Designing a minibinder for the polymerase nucleotidyl transferase domain-containing protein from Sulfolobaceae

Target sequence: MSEILEICKKVKLLAYFGSYTRQEDFVEGISDINVFLISEDKYLILELASLGYSPIELSEKSFIDLCEKGDPICYYLLYDSNVVCGQFPKSVKFNLNDFTCERIRRSIFPLLSLSVSSFLRQDEISAVSNSFRALRSIIQWRSCTDLKTIPLRNDDLRDRCRELNLSICNEFSDIVLIRRRKAPLSLWSLDKIVEAICSELKISCTKPSKILQVVKNPIQVTYKEDGRVTVKDSLNRETKIA
Starting binder, 71 residues: MTLKERIEEILKEAPGFSEEEVEVFFDWFKKSGFDEKALKILDEDEDDPKLIKKIIKALANQFEIFEDLNN

This is the structural model for those sequences.
Amino acid sequence: MSEILEICKKVKLLAYFGSYTRQEDFVEGISDINVFLISEDKYLILELASLGYSPIELSEKSFIDLCEKGDPICYYLLYDSNVVCGQFPKSVKFNLNDFTCERIRRSIFPLLSLSVSSFLRQDEISAVSNSFRALRSIIQWRSCTDLKTIPLRNDDLRDRCRELNLSICNEFSDIVLIRRRKAPLSLWSLDKIVEAICSELKISCTKPSKILQVVKNPIQVTYKEDGRVTVKDSLNRETKIA
Amino acid sequence: MTLKERIEEILKEAPGFSEEEVEVFFDWFKKSGFDEKALKILDEDEDDPKLIKKIIKALANQFEIFEDLNN
Repeated sequence: MSEILEICKKVKLLAYFGSYTRQEDFVEGISDINVFLISEDKYLILELASLGYSPIELSEKSFIDLCEKGDPICYYLLYDSNVVCGQFPKSVKFNLNDFTCERIRRSIFPLLSLSVSSFLRQDEISAVSNSFRALRSIIQWRSCTDLKTIPLRNDDLRDRCRELNLSICNEFSDIVLIRRRKAPLSLWSLDKIVEAICSELKISCTKPSKILQVVKNPIQVTYKEDGRVTVKDSLNRETKIA
Repeated sequence: MTLKERIEEILKEAPGFSEEEVEVFFDWFKKSGFDEKALKILDEDEDDPKLIKKIIKALANQFEIFEDLNN
């Protein structure tokens, strides 16, 4: 707390953002505490990360440019934040555009790949959290393209998922509960999540249980949008599964 | 193992950077104005692997935003 107030003296803006500002969605010990800074001092990122925060720092110009591009991060910073000190530039506006929706879509397979890879490395917190993020990204992407909105709260995400009649709504509800209860993610649940996500994207994906059958000691999986799947084992050998 | 090699391993595991992305990351890292002091902070935190991972994740986030702005 006092460290944040000392950093406030050095920046044009400091704000919390994400689920830390939405206590009904925040999971202590699991959820990141995201902090946004408008500053030129690159060391503040290292200082905040060293204190356990998840920082993002932009110069005022870079923040304005990010928002003009329609990057979804601008939306989160403007509309899912609580300012601690300073103020946002008064002329900044976010306009949702095709880049916004496409940028959200581009994150889905990387997040799914991180979830499966984390599971294979026995990093349960990361496996659950990245599955949650991948499922959220699908709902946000489809809400962006079809409804011209980006839902932020878990309840809103659930409502938009049902409104859009997406195939992943049960998996989203399940992962929210698994994450909140700090429960383990089973291989069964992960298989279902992979199948649901890939079905929504109309791509066939090799599920984790099959990967474990055909690759000895897998530690990293990469899912590609064209259906390719590559797996790295504990000896750093890569295998193309599909 | 050098600090650079340790950072490379973390980047490949989370956020899952390819070898090429790791090289572009380090070019960005150098051009962004980080100095030897930043690298010393990372080296001095080696006894807390969760903390080092959090620092590298924060840097990877900055790199991805930079990529969004320039591509």

Every structure below, and every gain, loss or lack of change, is a computed estimate and not a measurement.

1. The first swap was K37R, on the binder's helix 3. Lys37 packed against the target's Tyr43. Computed binding went up, and K37R was carried forward into the reference. Arg37 still packed against Tyr43, and the binder's neighboring Phe34 now reached that tyrosine too. A likely reason is that arginine's broad, flat charged group suits an aromatic ring better than lysine's slimmer end.

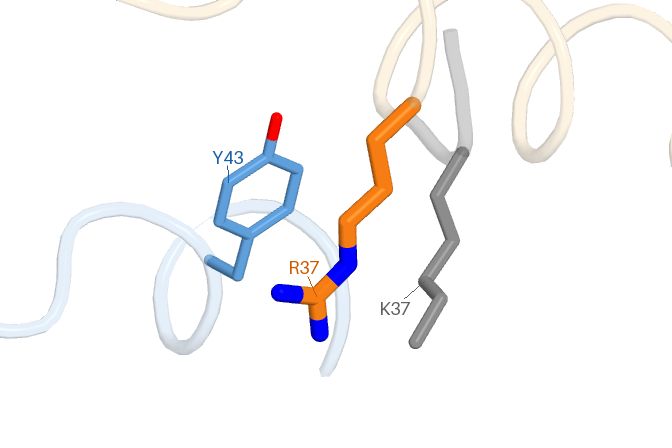
Close-up of K37R with the target's Tyr43, showing the old side chain in gray, the new one in orange and the target residue in blue. The close-ups each come from a single predicted structure, whose polar contacts are dashed; the text goes by what most predictions agree on, which may be fewer bonds.

2. The next step combined A38Q on helix 3 with A58R and L59M on helix 4. In the reference, Ala38 packed on the target's Tyr43, Ala58 on Pro55 and Leu59 on Leu46. The trio was a far poorer predicted binder, so the reference stood. The model could not place this variant with confidence, so its contacts cannot be read. Putting larger, polar side chains where two small alanines had packed may have disturbed the fit, but the three swaps were not separated.

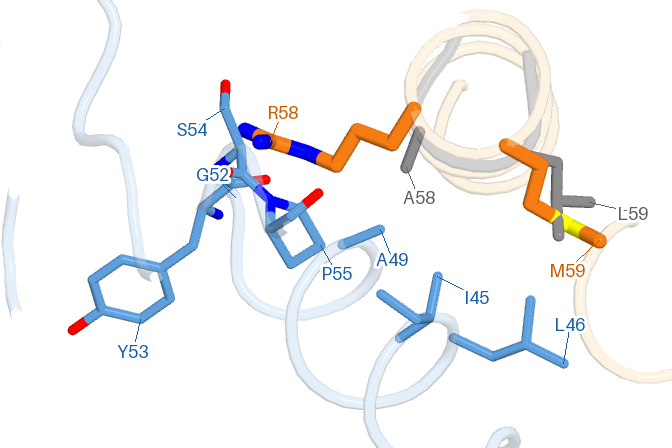
Close-up of A58R and L59M, with the variant laid onto the earlier design's pose, beside the target's Ile45, Leu46, Ala49, Gly52, Tyr53, Ser54 and Pro55.

3. Here K12A on helix 1 joined L51I and L69F on helix 4. Lys12 made a backbone hydrogen bond to the target's Gln220, Leu51 packed on Ser50, and Leu69 packed on Asp65 and Leu66. The predicted effect was strongly negative, and the reference was kept. Ile51 and Phe69 touched the same target residues as before, while the bond to Gln220 was gone. These modest changes do not account for so large a drop.

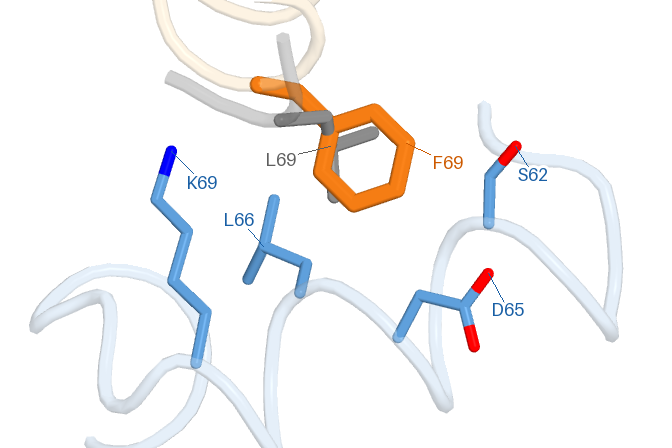
Close-up of L69F with the target's Ser62, Asp65, Leu66 and Lys69.

4. This step paired two charge reversals on helix 1, K12E and E13K, with L51F on helix 4. Lys12 had its backbone bond to Gln220, Glu13 formed a salt bridge with the target's Arg121, and Leu51 packed on Ser50. Computed binding went down sharply, leaving the reference unchanged. Phe51 still met Ser50, but Lys13 held no steady contact. Like charges repel, so placing a lysine near Arg121 probably contributed, though the swaps were not tested apart.

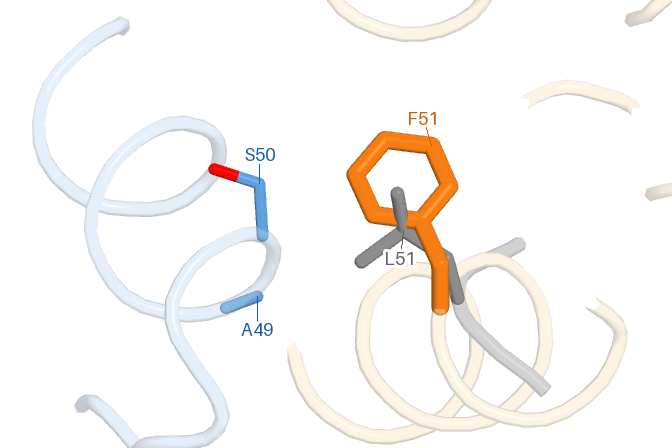
Close-up of L51F with the target's Ala49 and Ser50.

5. Three swaps came together: P15A on helix 1, K50F on helix 4 and N71S in the tail. Pro15 only grazed the target's Leu114, Lys50 had no steady contact, and Asn71 was just within reach of Lys69. The set was computed to be favorable, and all three swaps entered the reference. Phe50 now packed on Gly52, and Ser71 hydrogen-bonded to Lys69, partly through its own backbone. Either new contact may have helped, but nothing here divides the credit. The backbone bond from Lys12 to Gln220 was lost, evidently without spoiling the gain.

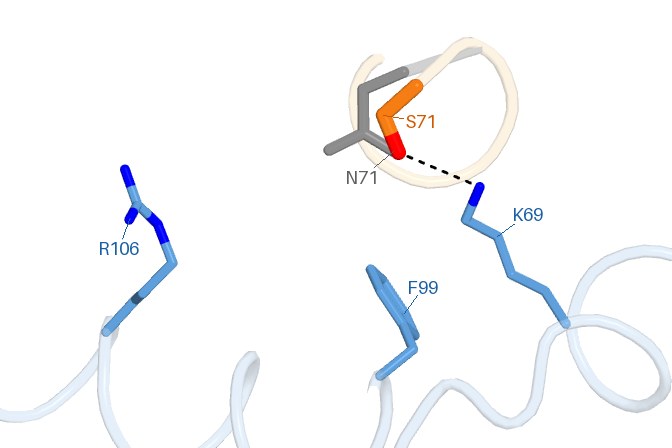
Close-up of N71S with the target's Lys69, Phe99 and Arg106.

6. S32D on helix 2 was combined with K54F and E64F on helix 4. Ser32 made a backbone hydrogen bond to the target's Lys42. Lys54 formed a salt bridge with the target's Asp32 and hydrogen bonds to Ser54 and the backbone of Gly52, while Glu64 lay at the edge of Arg103. The combination was predicted to be deleterious, so the reference held. Phe54 kept only its packing on Gly52, and the binder's Asp32 lost the bond to Lys42. Phenylalanine cannot replace lysine's charge or hydrogen bonds, which may explain part of the loss.

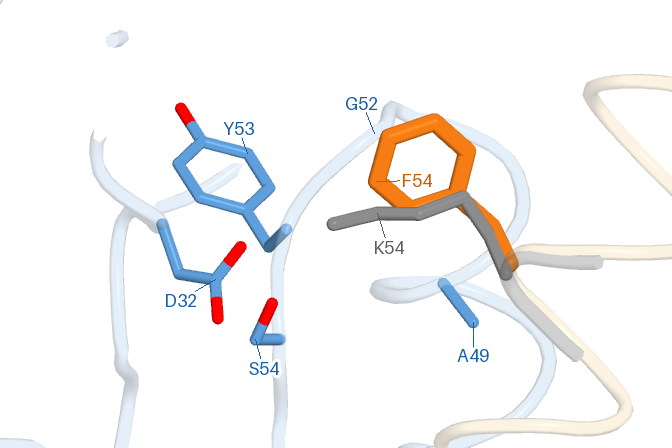
Close-up of K54F with the target's Asp32, Ala49, Gly52, Tyr53 and Ser54.

7. Helix 4 took three swaps: F50Y, K54R and A58Q. Phe50 packed on the target's Gly52, Lys54 had its salt bridge and hydrogen bonds around the same loop, and Ala58 packed on Pro55. This was a poorer predicted binder, and none of the swaps was kept. Tyr50 lost its steady contact. Arg54 kept its positive charge but not the salt bridge to Asp32, bonding instead to the backbone of Ala49. Gln58 touched more residues than alanine had, so extra contact alone did not rescue the design.

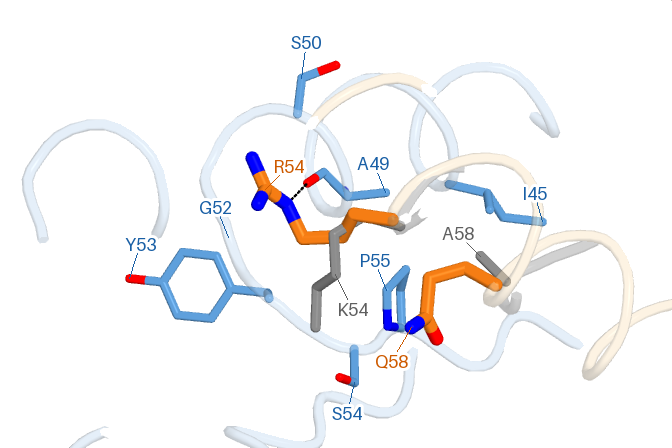
Close-up of K54R and A58Q with the target's Ile45, Ala49, Ser50, Gly52, Tyr53, Ser54 and Pro55.

8. A single swap, Q62R, was made on helix 4. Gln62 packed on the target's Ile45 and Glu57 and hydrogen-bonded to the backbone of Glu57. The result was predicted to be neutral, and the reference stayed as it was. Arg62 kept its packing on Ile45 and exchanged the hydrogen bond for a salt bridge with Glu57. One polar contact seems to have stood in for the other.

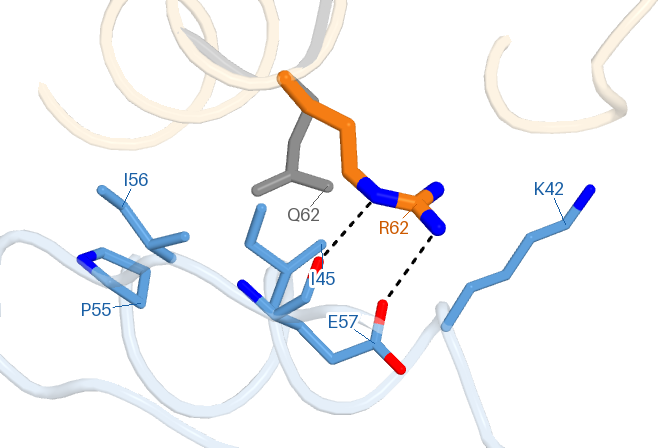
Close-up of Q62R with the target's Lys42, Ile45, Pro55, Ile56 and Glu57.

9. A38G trimmed a small side chain on helix 3. Ala38 packed on the target's Leu46. Computed binding went down, and the alanine was retained. Gly38 made only slight contact with Leu46 and Tyr43. Although new hydrogen bonds appeared elsewhere, they did not compensate. Glycine has no side chain to offer the nonpolar Leu46, which probably cost some packing.

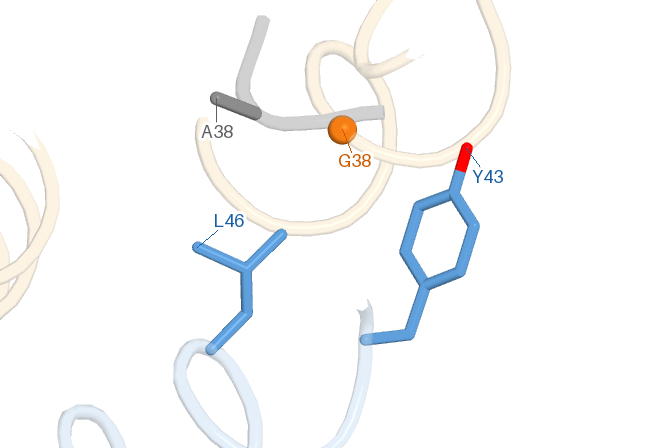
Close-up of A38G with the target's Tyr43 and Leu46.

10. L59F, on helix 4, exchanged one nonpolar side chain for a bulkier, aromatic one. Leu59 packed on the target's Leu46. The swap was computed to be unfavorable and was dropped. Phe59 packed on Ile45 instead, while Phe34 lost its contact with Ile45 and Ala38 its contact with Leu46. The larger ring probably displaced its neighbors.

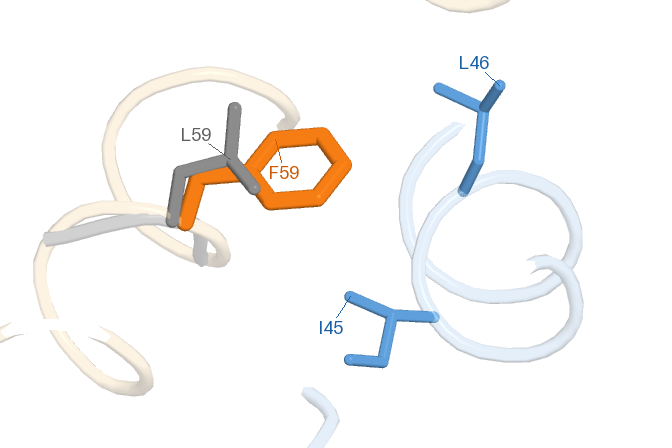
Close-up of L59F with the target's Ile45 and Leu46.

11. A14S on helix 1, F34Y on helix 3 and Q62R on helix 4 were made together. Ala14 barely met the target's Leu114, Phe34 packed on Lys42, Tyr43, Ile45 and Leu46, and Gln62 had its contacts with Ile45 and Glu57. The trio was a better predicted binder, and all three swaps joined the reference. Tyr34 kept every contact except Leu46, and Arg62 bonded to the backbone of Glu57 and packed on Leu58. Q62R had been neutral alone, so the gain may lie with A14S, F34Y or the combination. The contacts do not settle which.

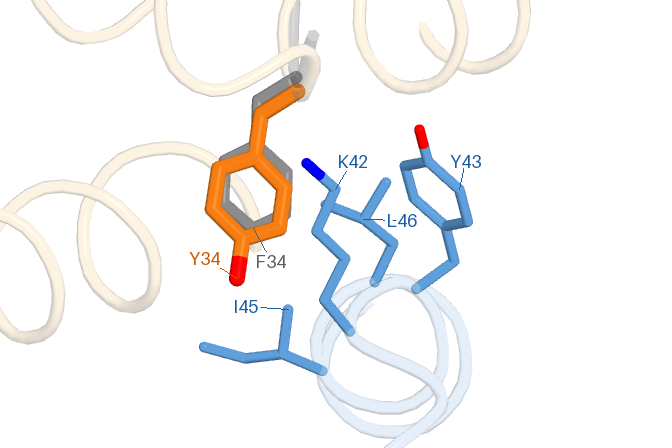
Close-up of F34Y with the target's Lys42, Tyr43, Ile45 and Leu46.

12. S32A was tried alone at the end of helix 2. Ser32 made a backbone hydrogen bond to the target's Lys42. The predicted effect was negative, so serine stayed. Ala32 hardly touched Lys42, and nearby Tyr34 and Ala38 lost their packing on Ile45 and Leu46. Alanine has a backbone too, so the missing bond suggests a small shift in this region, not simply a lost side chain.

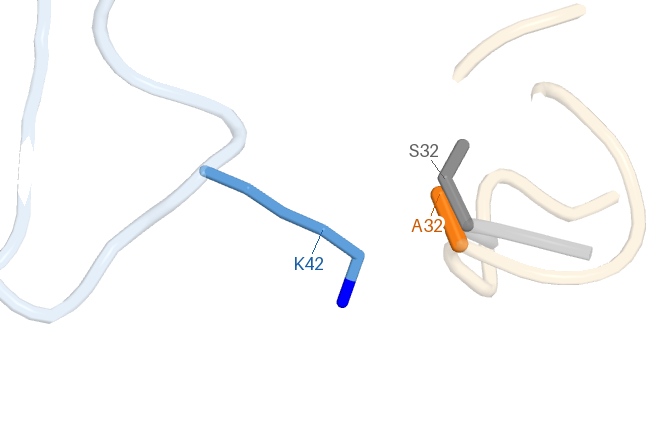
Close-up of S32A with the target's Lys42.

13. N61T was another lone swap, on helix 4, where Asn61 had no steady contact with the target. It made no real difference to computed binding, and the reference was unchanged. Thr61 did pack on the target's Ile56, but Glu13 lost its backbone hydrogen bond to Arg121. The two changes may have offset each other.

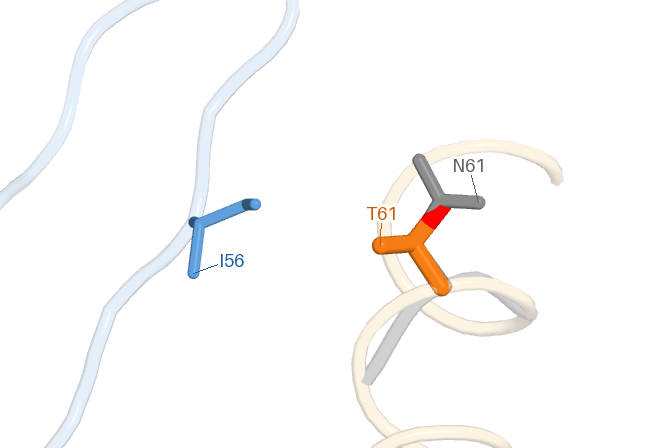
Close-up of N61T with the target's Ile56.

14. E21Q and V24A on helix 2 accompanied D68V on helix 4. Neither Glu21 nor Val24 held a steady contact. Asp68 formed a salt bridge with the target's Arg103 but sat near the like-charged Asp71. The set was predicted to be neutral and was not adopted. Val68 kept the backbone hydrogen bond to Lys69 and packed on Leu66 and Phe99. Losing the attraction to Arg103 may have been balanced by losing the repulsion from Asp71.

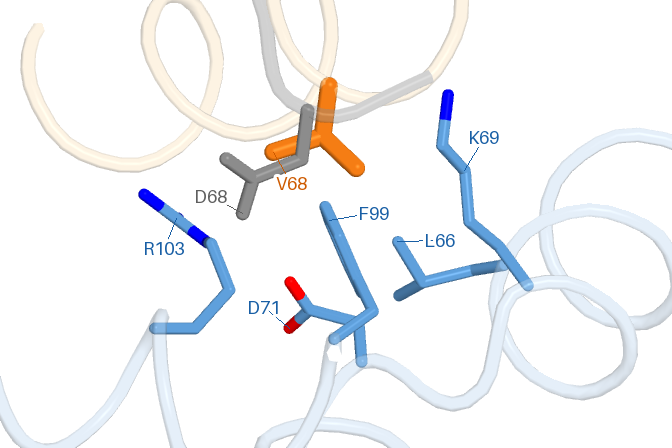
Close-up of D68V with the target's Leu66, Lys69, Asp71, Phe99 and Arg103.

15. D68V returned, now with F17Y in a loop and D35A on helix 3. Phe17 and Asp35 had no steady contacts, and Asp68 was placed as before. Again computed binding stayed level, and the reference was kept. Val68 made the same contacts as in the previous step, which fits the same balance of lost attraction and lost repulsion.

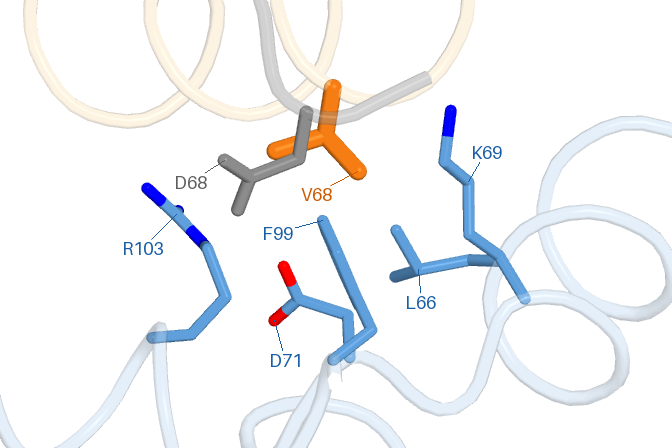
Close-up of D68V, made alongside F17Y and D35A, with the target's Leu66, Lys69, Asp71, Phe99 and Arg103.

16. E19D on helix 2, Y34E on helix 3 and I55F on helix 4 were joined. Glu19 barely met the target's Lys232, Tyr34 packed on Lys42, Tyr43 and Ile45, and Ile55 lightly touched Leu46, Ala49 and Ser50. The trio was computed to be highly unfavorable, and the reference remained. Glu34 scarcely touched Lys42 and Tyr43, while Phe55 packed on Leu46 as Ala38 and Leu59 lost their hold there. Losing the aromatic ring at 34 is a plausible cause, but I55F could also have contributed.

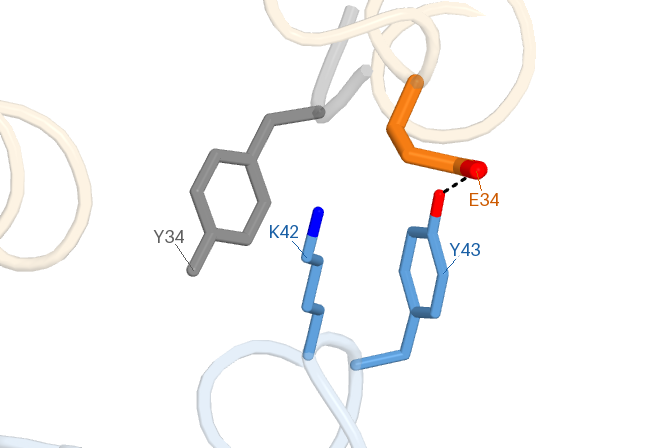
Close-up of Y34E, with the old binder laid onto the new pose, beside the target's Lys42 and Tyr43.

17. E19D appeared again, with E20I on helix 2 and R62K on helix 4. Glu19 had its faint contact with Lys232, Glu20 had none that was steady, and Arg62 bonded to the backbone of Glu57. The outcome was predicted to be neutral, so no swap was carried forward. Lys62 kept that hydrogen bond and added a salt bridge with Glu57. Both side chains are long and positive, which may be why they were interchangeable here.

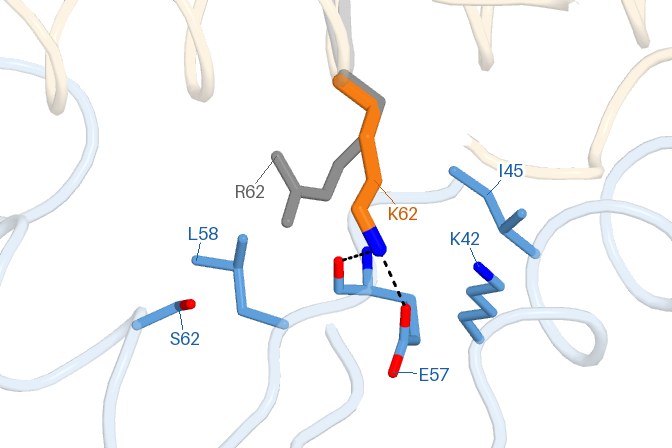
Close-up of R62K with the target's Lys42, Ile45, Glu57, Leu58 and Ser62.

18. E19D came once more, with A38L on helix 3 and K54L on helix 4. Ala38 packed on the target's Leu46, and Lys54 hydrogen-bonded to Ser54 and the backbone of Gly52. Computed binding dropped steeply, and the reference stood. Leu54 kept only its packing on Gly52, and Leu38, though larger, made less of Leu46 than alanine had. Lost hydrogen bonds at 54 and crowding at 38 are both possible reasons.

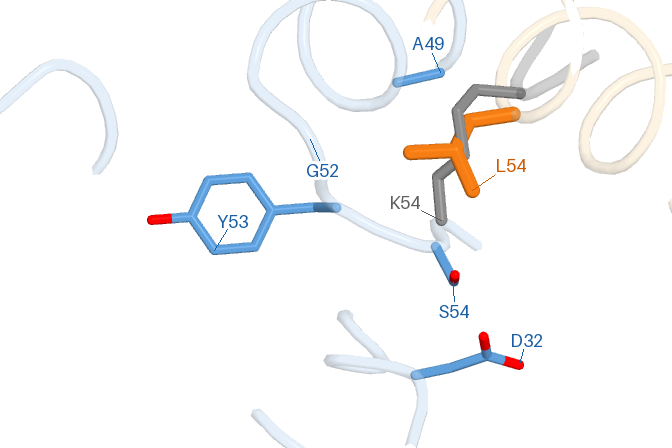
Close-up of K54L with the target's Asp32, Ala49, Gly52, Tyr53 and Ser54.

The best design overall was the one reached in step 11. It carries K37R, P15A, K50F, N71S, A14S, F34Y and Q62R, and is predicted to bind far better than the start.

Final binder: MTLKERIEEILKESAGFSEEEVEVFFDWFKKSGYDERALKILDEDEDDPFLIKKIIKALANRFEIFEDLNS

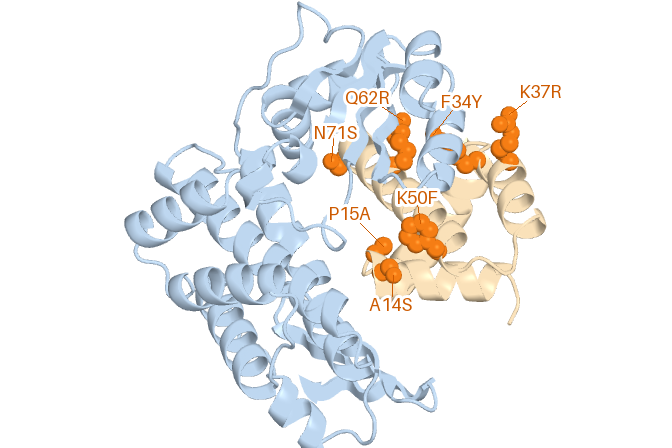
The whole final complex, with the target in pale blue, the binder in pale orange and the side chains that differ from the start as orange spheres.

What this target wants from a binder

The predictions favor a close nonpolar fit against the target's Tyr43, Ile45 and Leu46. On the binder, position 34 suits an aromatic residue, with Phe and Tyr both workable. Position 37 favors Arg over Lys. Position 38 favors Ala: Gly was worse alone, and Gln and Leu appeared only in failing sets. Position 59 favors Leu over Phe, and Met fared no better in company. Ser at 32 is also favored, since Ala alone was worse.

Around the target's Gly52 and Ser54, Lys54 looks valuable for its charge and hydrogen bonds. Phe, Arg and Leu there all came in losing sets, though never alone. Phe50 arrived with a gain, as did Ser71 beside Lys69, but neither was isolated. Small Ala58 and nonpolar Leu51 are the cautious choices, and Glu13 suits Arg121.

Other positions are more forgiving. Position 62 accepts Gln, Arg or Lys near Glu57, and position 68 accepts Asp or Val.

What the predictions advise against is bulk where the fit is tight, a positive charge facing Arg121, and giving up the polar contacts of Lys54 for a greasy side chain. They also warn that adding contacts does not by itself make a better design.